Student: What is the target?

Tutor: It is a bacterial protein annotated as a putative pre-16S rRNA nuclease. The site is a largely helical surface, with a strand and loops alongside.

Student: Here is the target's sequence: MRFIGIDYGASKIGLASSETKIAEPLTVLRGNRLFERTVDLIKKYSPEMVVVGISENESGKQSREFARRLSKTTGIKTVLEDETLSTYEAQNLARLQNIGRRRRSKLEDAFAATIVLQSYLDKNV

And here is the starting minibinder: SISVDDALIIGTVMNTLFVMAIRVAKRDGIKSDNVKELKEYAAILQRQIKELEKAKDPKEKERLAEELLKSVDEGVAVYLKVKEEIKNN

Modelled complex:
């Protein structure tokens, strides 16, 4: 069973995958045609479900719209996962974000998607 | 050579993945030697990340970064075994 996790952003999209009960970073998409490139990647991996992370702020509204459009375009079941971070995960995400501002690393963006996907897997798989 | 920041990124990501795998293994009742060893590496990485963040001397930082990445490499081998155990459970 294969899952894809998504951390949506207007300028970049972080992706994670799982073949098992463990989520891992997959990639980050940046630049142009983010929606189309996300659709292509999802079709390539043919997941049984896509999990899109949401928050309660304005970016959460954009993530919900992204998820709806993605489900409609791909025909693949897409669910929303409200992010819940343990203290440990929050500290690590903050560390990566601080370094990422200096380094512009791809890994921290895919890391957020990994946490979202793992949160879903922990509750439902 | 690998920068200090790159070592911290890699160490932090891998330590989190180790902890996630340990939690899934515990939930699923997997009590293997590999899970015990992975817990040891998670603790080692957590300590090494903190030490590297506190260090100020450039040569000490470089040494600590190399040690962290070595521990990551060793821990990843165990992590892969735990993933397989979870898959086969």
């Amino acid at each position: 069973m294969r899952f894809i996790g998504i951390d949506y952003g207007a300028s970049k999209i972080g992706l994670a995958s799982s073949e098992t009960k463990i989520a891992e970073p997959l990639t980050v998409l940046r630049g142009n045609r983010l929606f189309e490139r996300t659709v292509d990647l999802i079709k390539k991996y043919s997941p049984e479900m896509v999990v899109v992370g949401i928050s309660e702020n304005e970016s959460g509204k954009q993530s919900r719209e992204f998820a709806r459009r993605l489900s409609k375009t791909t025909g693949i079941k897409t669910v929303l996962e409200d992010e819940t971070l343990s203290t440990y995960e929050a500290q690590n995400l903050a560390r990566l974000q601080n370094i990422g501002r200096r380094r512009r690393s791809k890994l921290e963006d895919a890391f957020a998607a990994t946490i979202v996907l793992q949160s879903y897997l922990d509750k439902n798989v | 050579s690998i920068s200090v920041d790159d070592a911290l990124i890699i160490g932090t990501v891998m330590n989190t993945l180790f902890v996630m795998a340990i939690r899934v293994a515990k939930r699923d009742g997997i009590k293997s030697d590999n899970v015990k060893e992975l817990k040891e590496y998670a603790a080692i990485l957590q300590r090494q990340i903190k030490e590297l963040e506190k260090a100020k001397d450039p040569k000490e930082k470089e040494r600590l970064a190399e040690e962290l990445l070595k521990s990551v490499d060793e821990g990843v081998a165990v992590y892969l075994k735990v993933k397989e155990e979870i898959k086969n459970n």

How do they meet?

Tutor: Binder helix 1 lies along the site, from target R103 at one end to K21 at the other. Helix 2 reaches target R95, and helix 3 sits by target K21, I22 and E24. Every structure and change in binding here is a prediction, not a measurement.

Student: With this binder as the baseline, what do D6→K, I9→L and R27→M do together?

Tutor: That variant is predicted to bind more weakly. In helix 1, D6 loses its salt bridge to target R103, and leucine at 9 keeps target I99 and L107 but misses L96. M27 rests against target D122 without arginine's hydrogen bond to its backbone. Lysine near an arginine may be unfavorable, but the three effects cannot be separated.

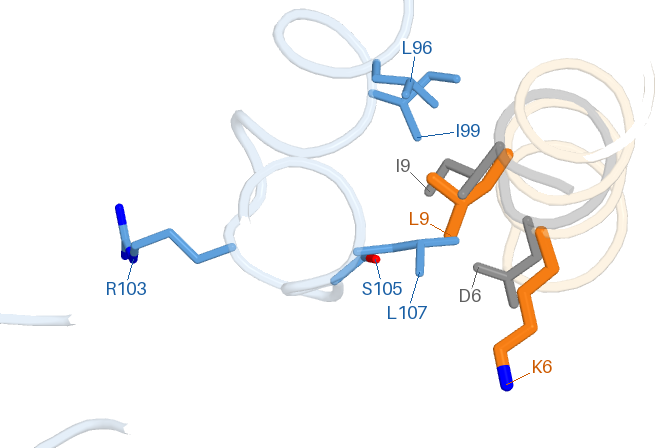
I9→L and D6→K near target L96, I99, R103 and L107, with old side chains gray, new ones orange and target residues blue. Dashes in these pictures mark polar contacts in a single prediction; the text counts only contacts that most of the models share.

Student: What about T12→I?

Tutor: Predicted binding is about the same. Isoleucine lies against target N92, R95 and L96, just as threonine does, so this spot in helix 1 seems not to need the hydroxyl. The baseline stays.

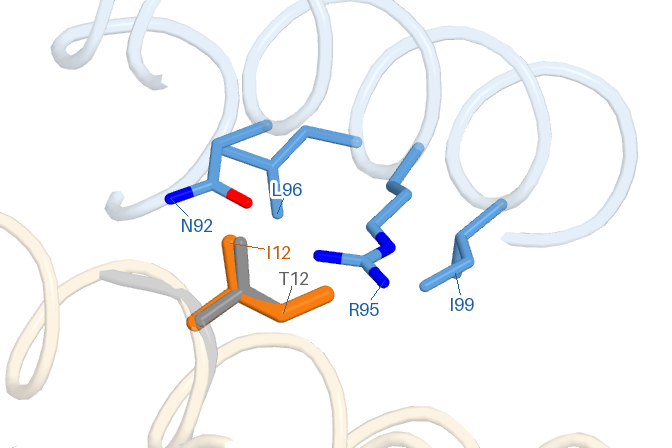
T12→I beside target N92, R95, L96 and I99.

Student: And I49→V, in helix 2?

Tutor: It too is predicted to bind much as before. Valine still reaches target R95, suggesting that isoleucine's extra carbon adds little. I49 remains.

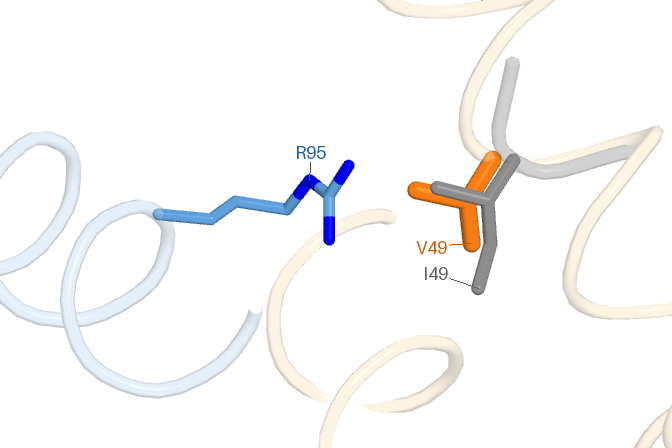
I49→V next to target R95.

Student: How does Q46→E fare?

Tutor: It is predicted to bind more tightly. Glutamine, in helix 2, only grazes target Y88, whereas glutamate hydrogen-bonds to it and forms a salt bridge with target R95. The side chains are similar in size, so the negative charge is the likely benefit. E46 joins the baseline.

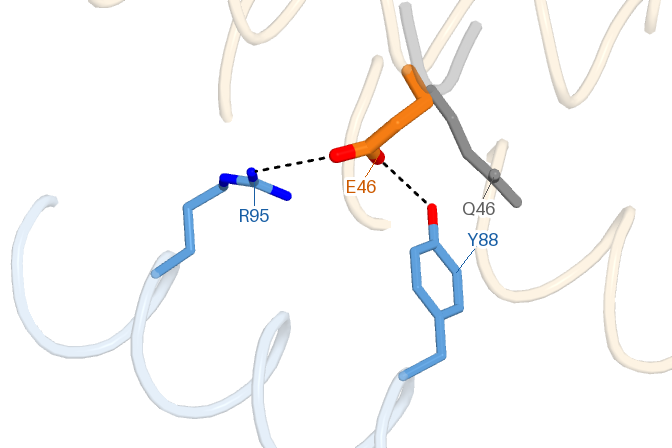
Q46→E with target Y88 and R95.

Student: What happens with I9→S?

Tutor: The prediction shows no real change. In this baseline, I9 nestles against target L96, I99 and S105. Serine instead hydrogen-bonds to target R101 and E108, while binder D6 switches from target R103 to R101 and binder D5 loses its bridge to target R102. New polar contacts may offset the losses. I9 stays.

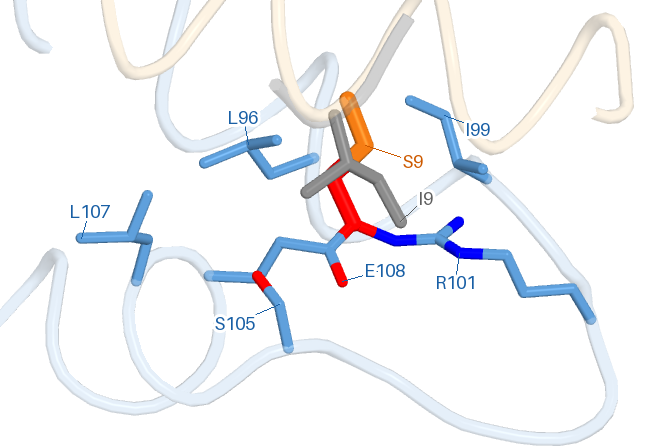
I9→S among target L96, I99, R101, S105 and E108.

Student: Suppose I9→L comes with R23→L and R27→K.

Tutor: The combination is predicted to bind worse. Leucine at 9 trades target L96 and S105 for L107. Further along helix 1, R23 gives up salt bridges to target E89 and D122, and its replacement finds no lasting partner. K27 hydrogen-bonds to the backbone of target D122, but binder E46 loses both its links. The missing charge pairs could matter, though no single substitution can be blamed.

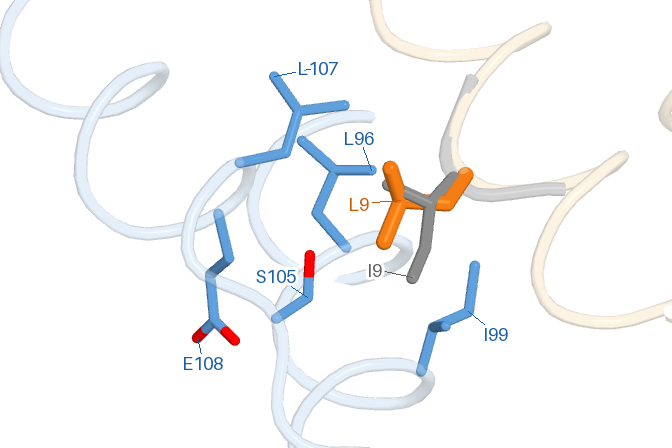
I9→L near target L96, I99, S105 and L107.

Student: What about T16→V, Y79→R and I86→M?

Tutor: Together they are predicted to bind more weakly. Valine in helix 1 replaces a hydrogen bond to target N92 with packing against target Y88, N92 and F111. In helix 3, R79 forms a salt bridge to target E24 in place of tyrosine's hydrogen bond and packing, and M86 keeps target I22 but not K21. Binder E46 again loses its partners. Which change is costly remains unclear.

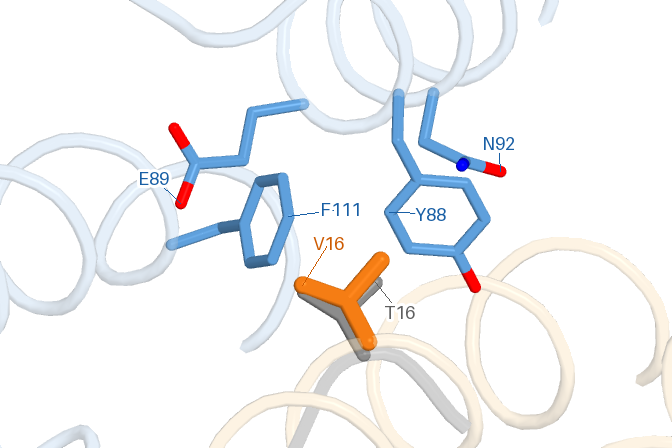
T16→V beside target Y88, E89, N92 and F111.

Student: And T12→Q?

Tutor: This one is predicted to bind worse. Glutamine retains target R95 and L96 but loses N92, and binder E46 parts from target Y88 and R95. Threonine and isoleucine both branch close to the backbone, so a compact shape may fit here better than a long polar arm.

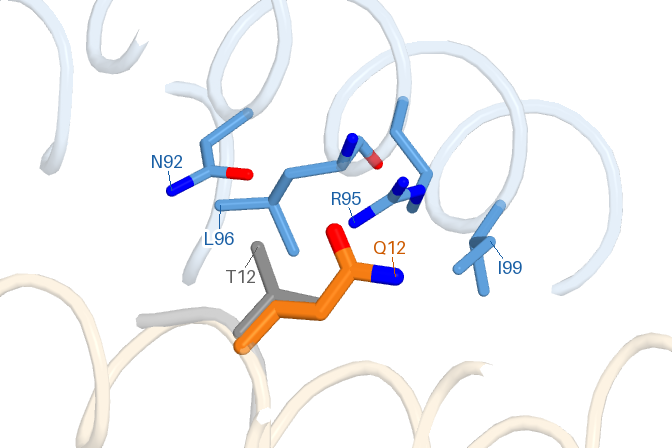
T12→Q with target N92, R95, L96 and I99.

Student: How about I9→Y?

Tutor: It is predicted to bind more weakly. Tyrosine still meets target L96 and I99 but drops S105, and nearby binder V13 comes away from target L107 and F111. The ring may be too bulky for helix 1 to settle.

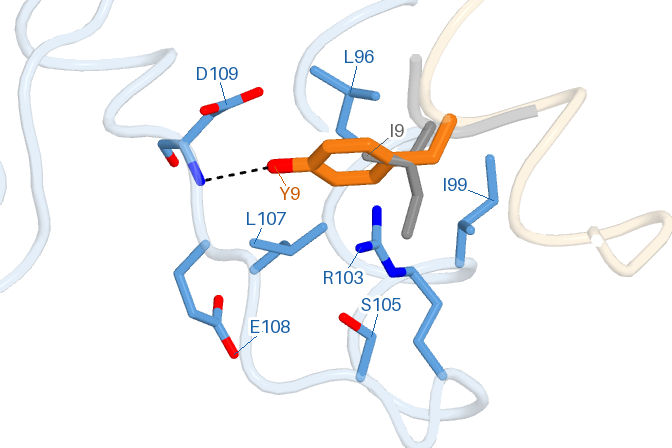
I9→Y near target L96, I99, S105 and L107.

Student: What does E46→D do?

Tutor: Predicted binding holds roughly level. The shorter aspartate only brushes target Y88, with neither the hydrogen bond nor the bridge to target R95. Perhaps a negative charge near that arginine is enough without direct pairing. The baseline keeps E46.

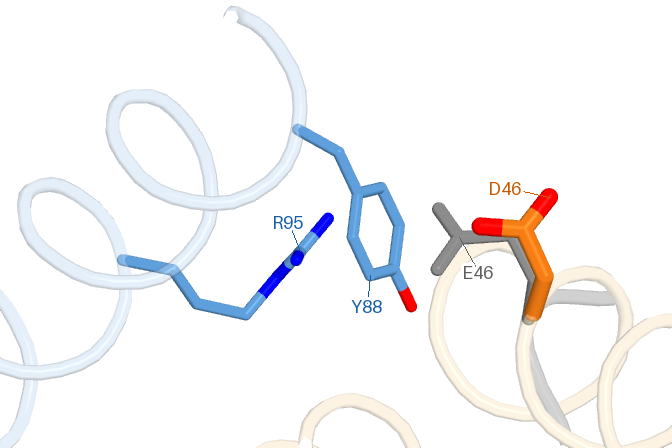
E46→D near target Y88 and R95.

Student: And E46→N?

Tutor: Asparagine is predicted to bind worse. It loses target Y88 and R95 and holds no other partner. Since it resembles aspartate without the charge, this supports the inference that charge matters here.

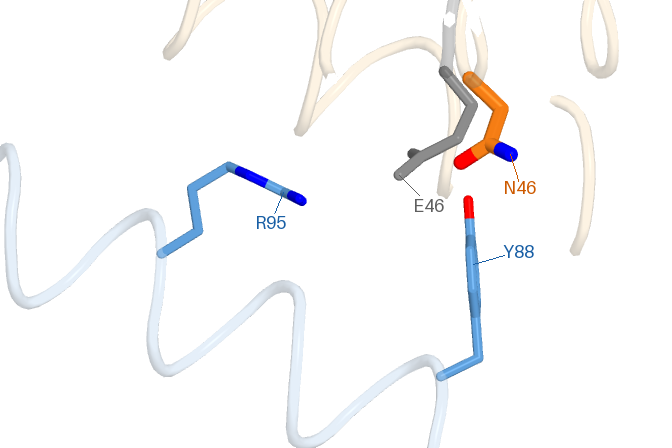
E46→N near target Y88 and R95.

Student: What about I86→V?

Tutor: It is predicted to bind about equally well. Valine keeps target I22 and lets go of K21, so that second contact at the end of helix 3 appears dispensable. I86 is retained.

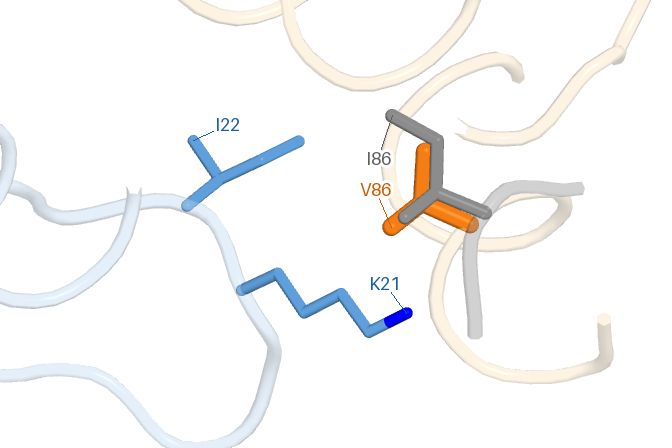
I86→V beside target K21 and I22.

Student: What comes of M20→F?

Tutor: The variant is predicted to bind better. Methionine, in helix 1, touches target E89, I115 and Q118, and phenylalanine keeps E89 and Q118. Binder A21 and Y79 now reach target I22, though a few contacts go, including E46's hydrogen bond to target Y88. The rigid ring may seat the binder more favorably, but the contacts alone do not explain the gain. F20 enters the baseline.

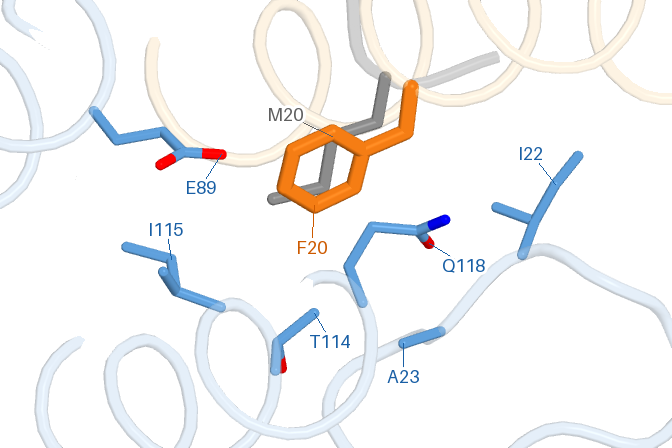
M20→F among target I22, E89, I115 and Q118.

Student: And K39→E?

Tutor: Binding is predicted to be essentially unchanged. Neither side chain at this helix 2 position has a lasting target contact, which probably explains why reversing the charge does so little. K39 stays.

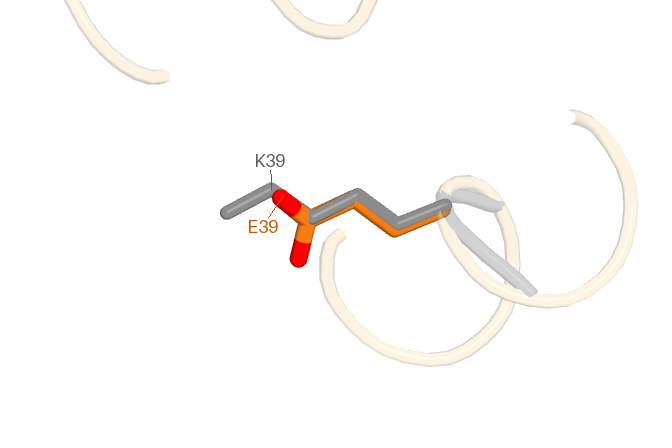
K39→E, with no target residue close enough to be drawn.

Student: What if T12→I, M14→L and T16→V are combined?

Tutor: That variant is predicted to bind more tightly, and all three join the baseline. I12 keeps target N92, R95 and L96. V16 gives up the hydrogen bond to target N92 but packs there and against Y88 and F111. Position 14 has no stable target contact either way. Binder V13 regains target L96, while binder R23 loses its bridge to target D122.

A more nonpolar helix face may suit this patch. Still, T12→I alone was neutral on an earlier baseline and T16→V also appeared in a set predicted to bind worse, so none earns individual credit.

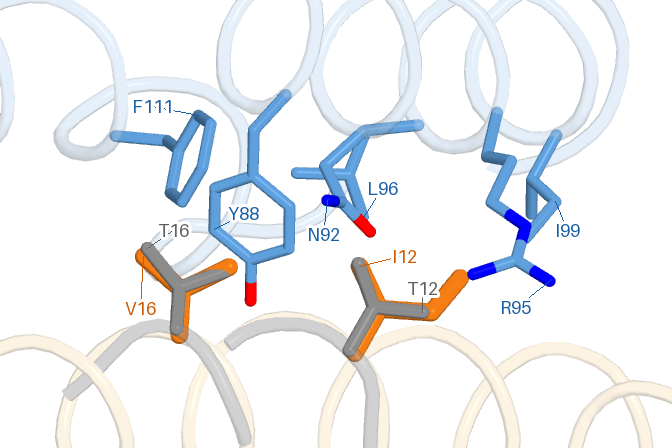
T12→I and T16→V against target Y88, N92, R95, L96 and F111.

Student: What does I9→L do by itself?

Tutor: It is predicted to bind worse. Leucine keeps target L96 and I99 but loses S105, and binder D5 stops packing against target R102. The two side chains are isomers, so shape is the likely issue. With serine tolerated and tyrosine not, bulk in the wrong place may cost more than a small side chain does.

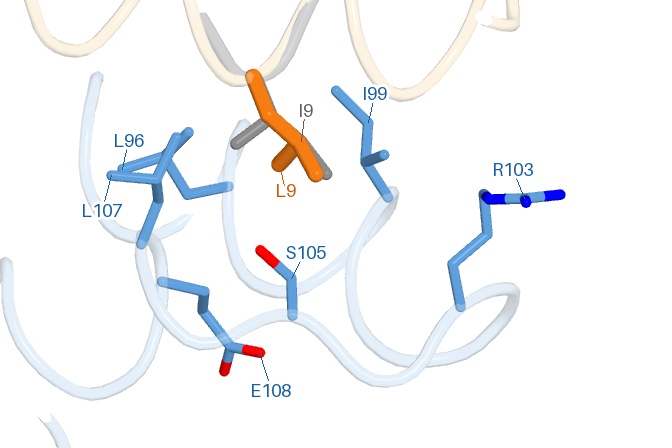
I9→L near target L96, I99, R103 and S105.

Student: And going back with E46→Q?

Tutor: The reversal is predicted to bind more weakly. The salt bridge to target R95 disappears, and glutamine finds no regular partner. Again the acid does better than the amide.

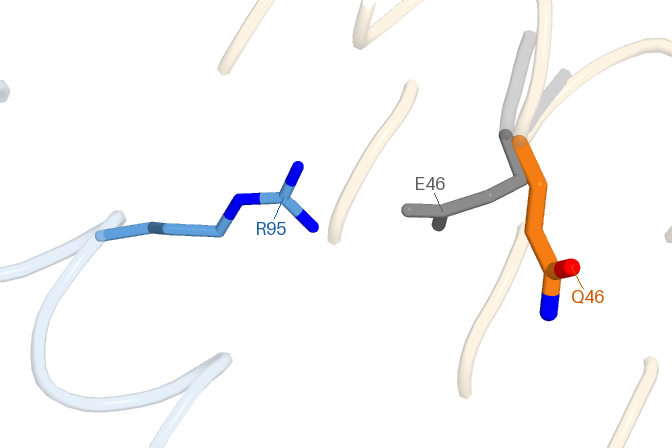
E46→Q near target R95.

Student: Which design is best overall?

Tutor: The one carrying T12→I, M14→L, T16→V, M20→F and Q46→E. It is predicted to bind far more tightly than the starting binder, and its modelled interface is a confident one.

Its sequence is: SISVDDALIIGIVLNVLFVFAIRVAKRDGIKSDNVKELKEYAAILERQIKELEKAKDPKEKERLAEELLKSVDEGVAVYLKVKEEIKNN

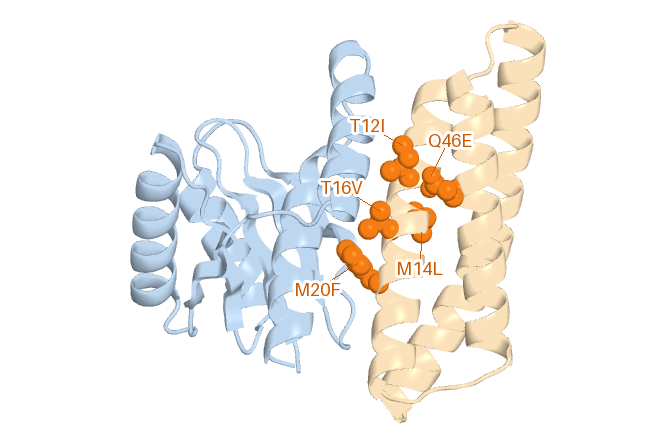
The whole final complex, with the target pale blue, the binder pale orange and side chains that differ from the start as orange spheres.

Student: So what does this target want from a binder?

Tutor: The predictions favor a largely nonpolar face on helix 1. Binder I9, I12, V13 and V16 cover the target patch around Y88, N92, L96, I99 and F111, and phenylalanine at 20 sits against target Q118. They also favor an acid at binder position 46, near target R95.

Around that core, binder D5 and D6 pair with target R102 and R103, binder D28 with target K21, and binder Y79 and K83 with target E24, though none was tested alone. Binder positions 39, 49 and 86 tolerate the changes tried.

The predictions argue against leucine or tyrosine at 9, glutamine at 12 and a neutral amide at 46. Removing D6 or R23 also calls for caution, although both were changed only alongside other substitutions.